The antibody Fv covers a surface of glutaredoxin 3, from Alphaproteobacteria, where the active-site loop meets a basic loop and the neighbouring helices. Every structure and binding outcome here is a prediction, with no affinity measurement behind it.

Target: MQIEIFTGPGCGYCERAKALLTRRGLDFRERDMSDPAVRAEFAERLPRQKAIPQIFIDGAHIGGFEDLEIRLG

Starting design: VH: QVQLQESGAELMKPGASVKLSCKTSGYSILDGWMEWLKQRPGHGLEWVGEINPFLGAIKYNEKFKGRATFTADTSSNMAYMQLSSLTTEDSAIYYCARWPFFSDEFNIYWGQGTSVTVSS VL: DIVMTQSPSSLSVSAGEKVTLSCKSSQSLTYGSNNKNYLAWYQQKPGQAPKLLIYGASTRQSGVPDRFTGSGSGTDFTLTISSVQAEDLAVYYCQNHDPYGDTFGAGTKLELK

Co-folded model of the target and the binder:
Amino acid sequence: MQIEIFTGPGCGYCERAKALLTRRGLDFRERDMSDPAVRAEFAERLPRQKAIPQIFIDGAHIGGFEDLEIRLG
Amino acid sequence: QVQLQESGAELMKPGASVKLSCKTSGYSILDGWMEWLKQRPGHGLEWVGEINPFLGAIKYNEKFKGRATFTADTSSNMAYMQLSSLTTEDSAIYYCARWPFFSDEFNIYWGQGTSVTVSS
Amino acid sequence: DIVMTQSPSSLSVSAGEKVTLSCKSSQSLTYGSNNKNYLAWYQQKPGQAPKLLIYGASTRQSGVPDRFTGSGSGTDFTLTISSVQAEDLAVYYCQNHDPYGDTFGAGTKLELK
């Protein structure tokens, strides 16, 4: 399972999502938007998303924190 | 404590341009989307567009075809909308509204609206 | 662009009546693996900015009374007010919050008989 999460500064839901993944023992790749290259990638891949975090599992976009909670049920 | 303060009422002639401002306090303009909306008397809300200064993203409603321009000054926490080639159909109340991006709180904050009147 | 159609355009009711407002979208607003609904409801009283009532089709914003209930999915959404009070007299808008744009319905005006 390959998990990718877009995060940013001051994002409480991002910290909650990472805590959930860690608690479930799931490794993930954090894409921190403090990096301008990550911001550009976010804008290209998710041009209309209005919030973070945004999570991909095995390349599929599943949504944000609430979507992750439901997926990992 | 988030507040959006919009500029004062504008009286304009057809063909002119107007620049409306929205000053934010209680949050950085970098941590959210700034939405702009139009509401004509007796009509519903119409989305003009949005800007995210952090992402460098700007989106316009096609109905405003190059007449609307959004800018932001992050050092002063100011957002601006310029609307050119005004007609009487541009007479409306214009709102700025903040949509969260980095916040752990889902709240939409509204300015009080700026009245623009375009008369011949 | 996604067209949002609200009905009725206006409605006159007596205090205490149950009302149901309809919002239909030209395309599904249900997305993602969890079938999340990108639909919001707003209340706007004369001379005021709009107020968010419901987001995610069915989630009440903090401070919104229990008499307001949102439901629906796909292209068909409903706002129900179980017992209308005088302070509920307003125009109600539905809004598409989906990733491709913010579009509003034309509104439903709720009036007291």

Numbering is sequential along each chain, not a standard antibody scheme. Binder residues are marked heavy or light, and unmarked ones are the target's. Each trial modifies the best design so far, the incumbent.

The first trial pairs heavy F54M with heavy D104M. The phenylalanine lies against M33 and R39, the aspartate against G12. Provided both changes are present, the binder's hold is predicted to loosen. No reliable pose emerges, so neither methionine can be singled out.

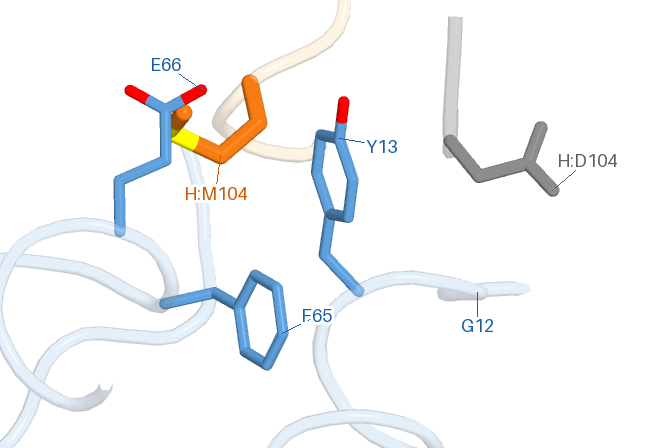
Heavy D104M laid onto the earlier pose near G12 and Y13, with old side chain gray, new orange and target residues blue. Throughout, dashed lines are the polar contacts of just the one model drawn; only those that persist from model to model count as bonds in the text.

Trial 2 combines heavy F101E with light S33D and N34D. Heavy F101 nestles among M33, F42 and K50 to I52, light S33 grazes I62, and light N34 hydrogen-bonds to D67. With these changes, the modelled binder grips far worse, and its placement is uncertain. Burying a carboxylate and bringing another up to D67 could both be costly.

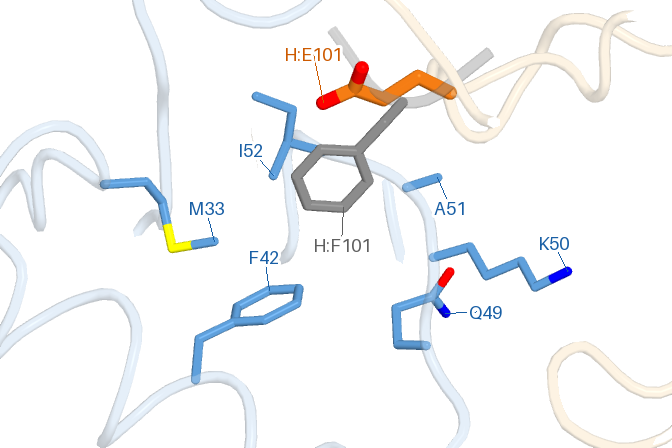
Heavy F101E among M33, F42, K50 and I52.

Trial 3 tries heavy F54Q with light S33G and D98T. The first two sites touch M33/R39 and I62 respectively, while light D98 has no steady partner. According to the prediction, this variant binds better than the incumbent, and replaces it. The pose shifts: heavy Q54 just reaches P9, light T98 brushes R48, and light G33 makes a backbone hydrogen bond with H61. Glycine's flexibility may help, but the credit cannot be divided.

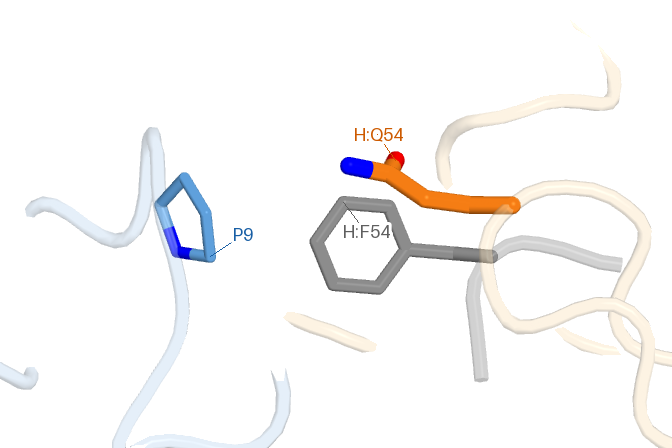
Heavy F54Q near P9, with the old binder laid onto the new pose.

Trial 4 is light P99N, at a proline that touches L46 and shares a backbone hydrogen bond with R48. With it in place, the model appears to outbind the incumbent, and the change is kept. In another shifted pose, the asparagine meets A43 and hydrogen-bonds to the backbone of L46, P47 and Q49. Either those bonds or the repositioning could be responsible.

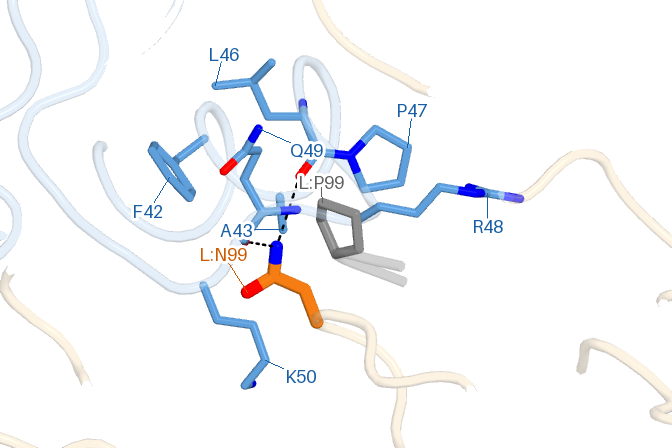
Light P99N beside A43 and L46 to Q49, with the old binder laid onto the new pose.

Trial 5, heavy F102V, replaces a ring resting on G10, C11 and I52. In the prediction, the variant looks like a far worse binder. Valine retains C11 and I52 but loses G10, and is probably too small to cover this patch.

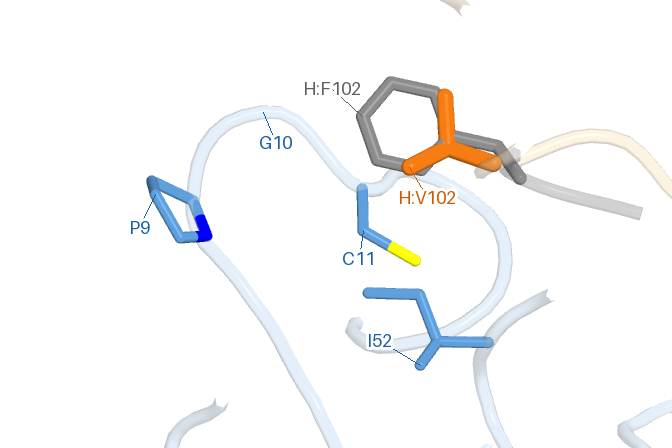
Heavy F102V beside G10, C11 and I52.

Trial 6 combines heavy S103G and E105K, where the serine touches Y13 and the glutamate sits near the like-charged E66. Given both, the computed hold loosens. The glycine gains a backbone bond with I52 but gives up Y13, and the lysine scarcely reaches E66. Heavy D104 also loses its hydrogen bond to target Q54, so a disturbed loop may outweigh any relief of repulsion.

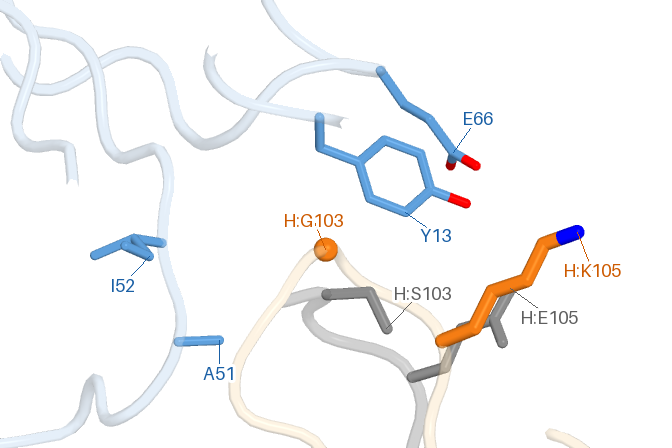
Heavy S103G and E105K with Y13, I52 and E66.

Trial 7 joins heavy W99L to light Y31D. The tryptophan has no steady contact at this stage, and the tyrosine lies along R45 to R48. With these changes, the binder is expected to grip better, and both carry forward. The leucine packs against K50 and the aspartate hydrogen-bonds to H61. Either new contact could explain the gain.

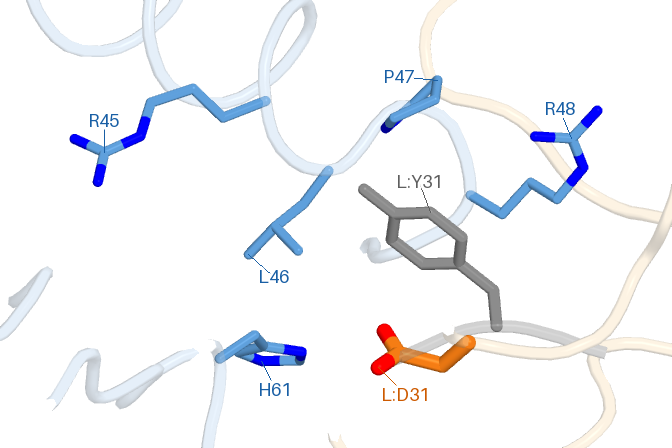
Light Y31D with R45 to R48 and H61.

Trial 8 is heavy L55K, at a leucine lying against M33 and R39. The prediction has this variant binding far worse, with no dependable pose. A positive charge probably sits badly between a methionine and an arginine.

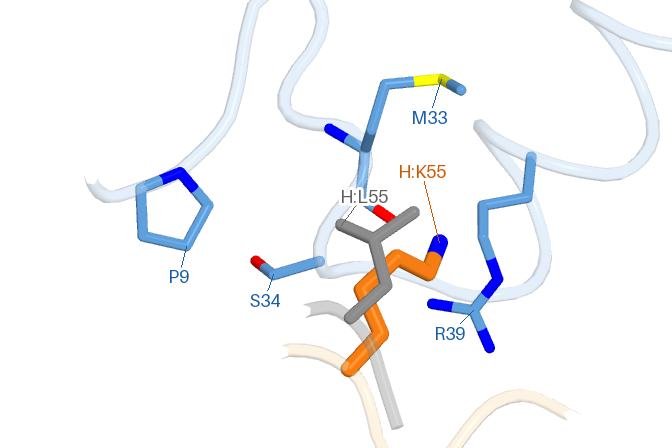
Heavy L55K laid onto the earlier pose near M33 and R39.

Trial 9 pairs heavy Q54V with light Y38F. The glutamine hydrogen-bonds to P9's backbone, while the tyrosine leans on R48 and Q49 and hydrogen-bonds to the latter. With both in place, the model appears to underperform the incumbent. Each replacement keeps the packing but drops the hydrogen bond, suggesting that at least one of those polar groups is useful.

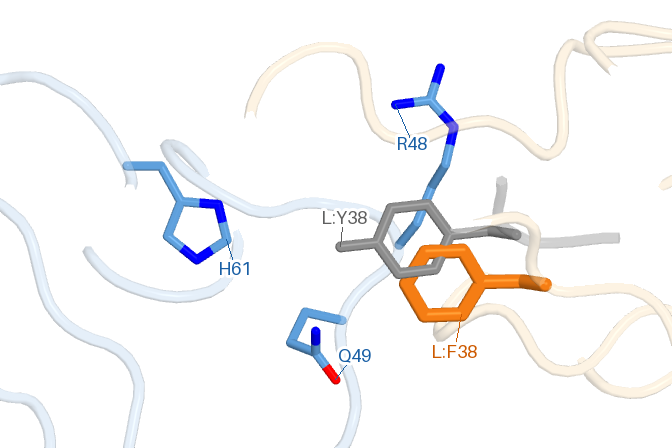
Light Y38F beside R48 and Q49.

Trial 10, light H97E, alters a histidine that only skims R48 and K50. The variant looks like a worse binder in the model. Despite the positive charges nearby, the glutamate finds no steady partner, and may pay for shedding water without gaining a salt bridge.

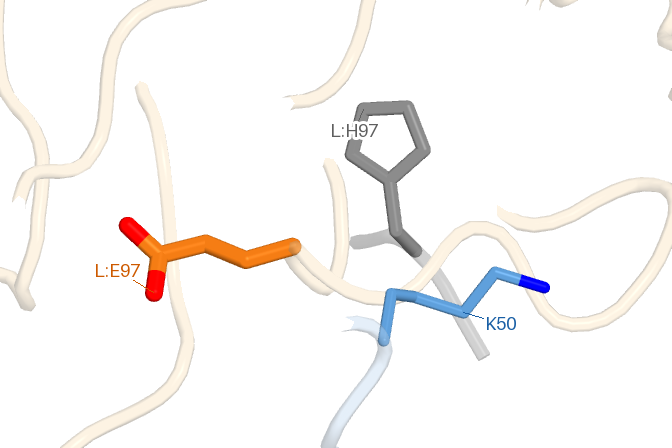
Light H97E near K50.

Trial 11 brings together heavy E50S, heavy L55F and light Y38R. The original residues supply a salt bridge to K50, packing on M33 and R39, and packing on R48 and Q49. Provided all three changes are present, the hold is predicted to loosen sharply. The complex cannot be placed with confidence. The missing salt bridge, a bulkier ring and an arginine beside R48 are all suspects.

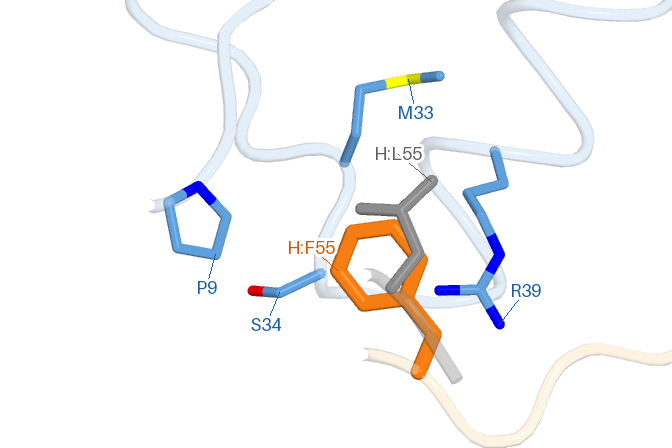
Heavy L55F laid onto the earlier pose near M33 and R39.

Trial 12 combines heavy F101S with light S28L and L29D. Heavy F101 now packs against I52 and pairs with its backbone, while both light residues graze R48. With this set, the modelled binder grips far worse. Light L28 gains a backbone bond to R48 and light D29 stays marginal, but the serine leaves I52, and heavy F102 loses G10 and C11. The heavy CDR3 seems to have come unseated.

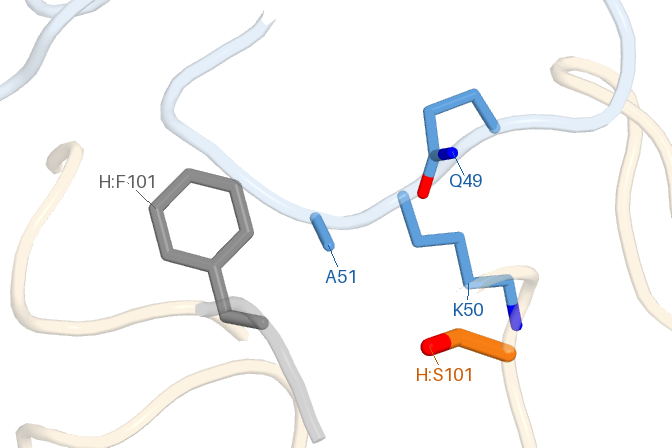
Heavy F101S near Q49, K50 and A51, with the old binder laid onto the new pose.

Trial 13 tries heavy E105K with light N35Q and N99P. The first two sites have no steady contacts, whereas light N99 touches A43 and bonds to the basic loop's backbone. According to the prediction, the variant binds better, and it becomes the incumbent. The restored proline packs against A43 and P47, the lysine just reaches E66, and the glutamine stays free. The asparagine's hydrogen bonds thus seem dispensable in this setting. A stiffer loop or a more favorable charge may help, though the contacts do not settle it.

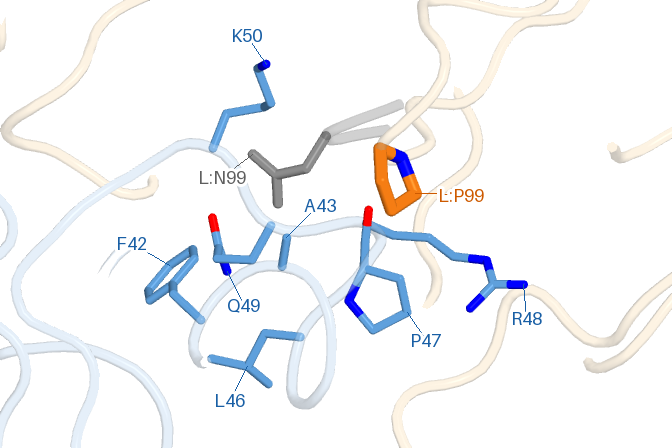
Light N99P beside A43 and P47.

Trial 14 is heavy F102I, again at the ring covering G10, C11 and I52. With isoleucine in place, the model appears to fall far short of the incumbent. Of those partners only C11 remains, and heavy D104 loses its bonds to target Q54 and G64. As with valine, a branched aliphatic group seems a poor substitute for the flat ring.

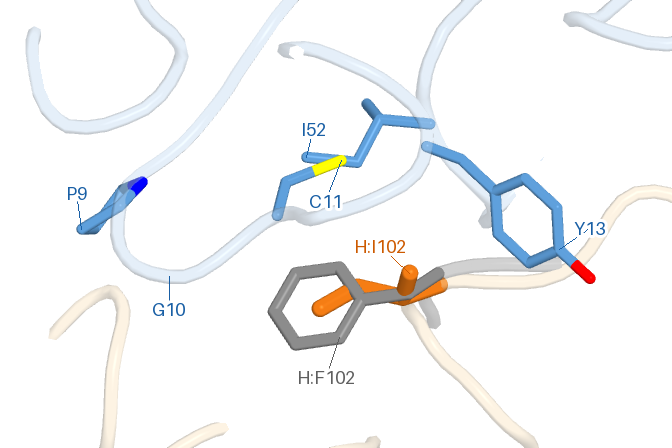
Heavy F102I with G10, C11 and I52.

Trial 15 combines heavy L99I and F102Y with light Q27Y. The old residues respectively touch K50, cover the G10 patch and hydrogen-bond to R48. In the prediction, this looks like a far worse binder. Heavy Y102 keeps the packing and adds a bond to P9's backbone, but heavy I99 loses K50 and light Y27 merely brushes R48. Those losses could account for the drop, so the added hydroxyl cannot be judged alone.

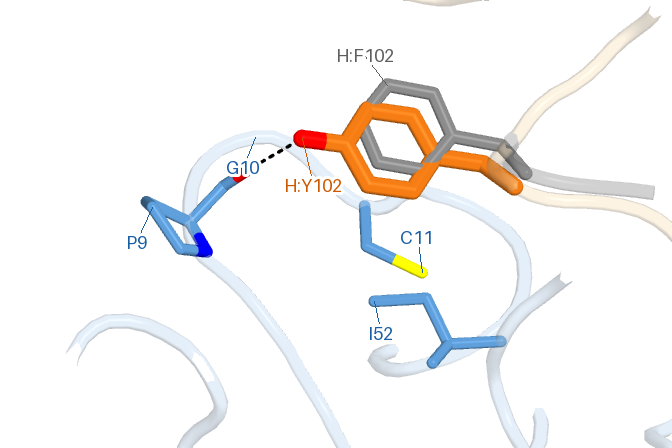
Heavy F102Y beside P9, G10, C11 and I52.

Trial 16, light Y38I, replaces the ring lying on R48 and Q49. Given this change, the computed hold loosens greatly, and no trustworthy pose remains. Isoleucine probably lacks the reach and flat face to support those long side chains.

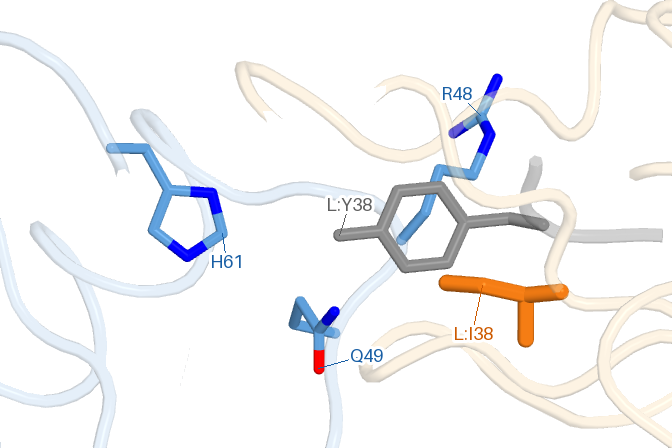
Light Y38I near R48 and Q49.

Trial 17 makes light G33S, N34T and Y38K. The glycine grazes H61, the asparagine hydrogen-bonds to I62's backbone, and the tyrosine still supports R48 and Q49. With these changes, the binder is expected to grip far worse. The serine packs on H61 and the threonine trades I62 for D67, while the lysine leaves R48 and hardly meets Q49. Losing the ring is a plausible cause, though it is not isolated here.

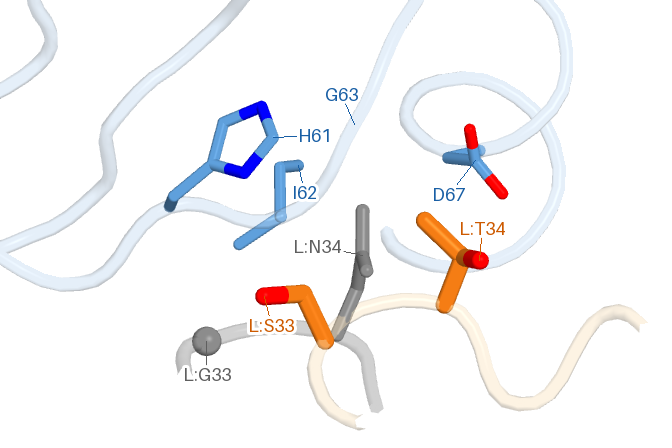
Light N34T and G33S with H61, I62 and D67.

The best design is the one from trial 13, predicted with a confident interface and far better binding than the start. It carries heavy F54Q, W99L and E105K and light Y31D, S33G, N35Q and D98T, with light P99 back as it began.

Final design: VH: QVQLQESGAELMKPGASVKLSCKTSGYSILDGWMEWLKQRPGHGLEWVGEINPQLGAIKYNEKFKGRATFTADTSSNMAYMQLSSLTTEDSAIYYCARLPFFSDKFNIYWGQGTSVTVSS VL: DIVMTQSPSSLSVSAGEKVTLSCKSSQSLTDGGNQKNYLAWYQQKPGQAPKLLIYGASTRQSGVPDRFTGSGSGTDFTLTISSVQAEDLAVYYCQNHTPYGDTFGAGTKLELK

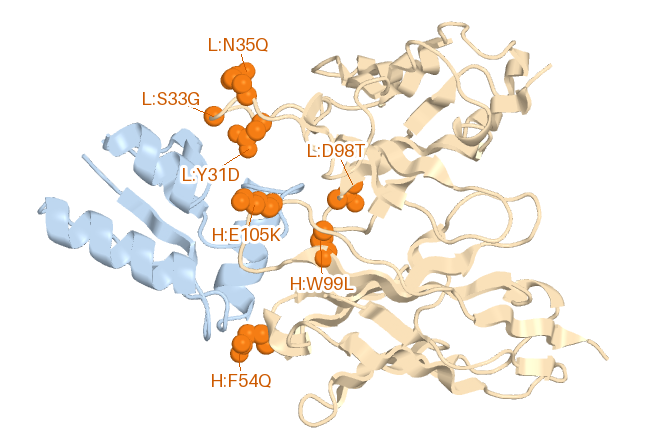
The final complex, target pale blue and binder pale orange, with side chains that differ from the start as orange spheres.

For this target, the predictions favor aromatic rings at heavy 102, over G10, C11 and I52, and at light 38, against R48 and Q49, along with leucine at heavy 55 against M33 and R39. Single substitutions support these three most directly. The favored design also keeps heavy F101 on I52 and surrounds K50 with heavy W33, heavy L99, light H97 and a salt bridge from heavy E50. Around the rim it uses polar side chains: heavy Q54 at P9, light Q27 at R48, light D31 at H61 and light N34 at I62.

The predictions argue against swapping the rings at heavy 102 or light 38 for branched aliphatic groups, putting a positive charge beside R39, or adding an acid at light 97 just because basic residues are near. Extra hydrogen bonds are not enough by themselves, and the modelled gains come with the central packing left in place.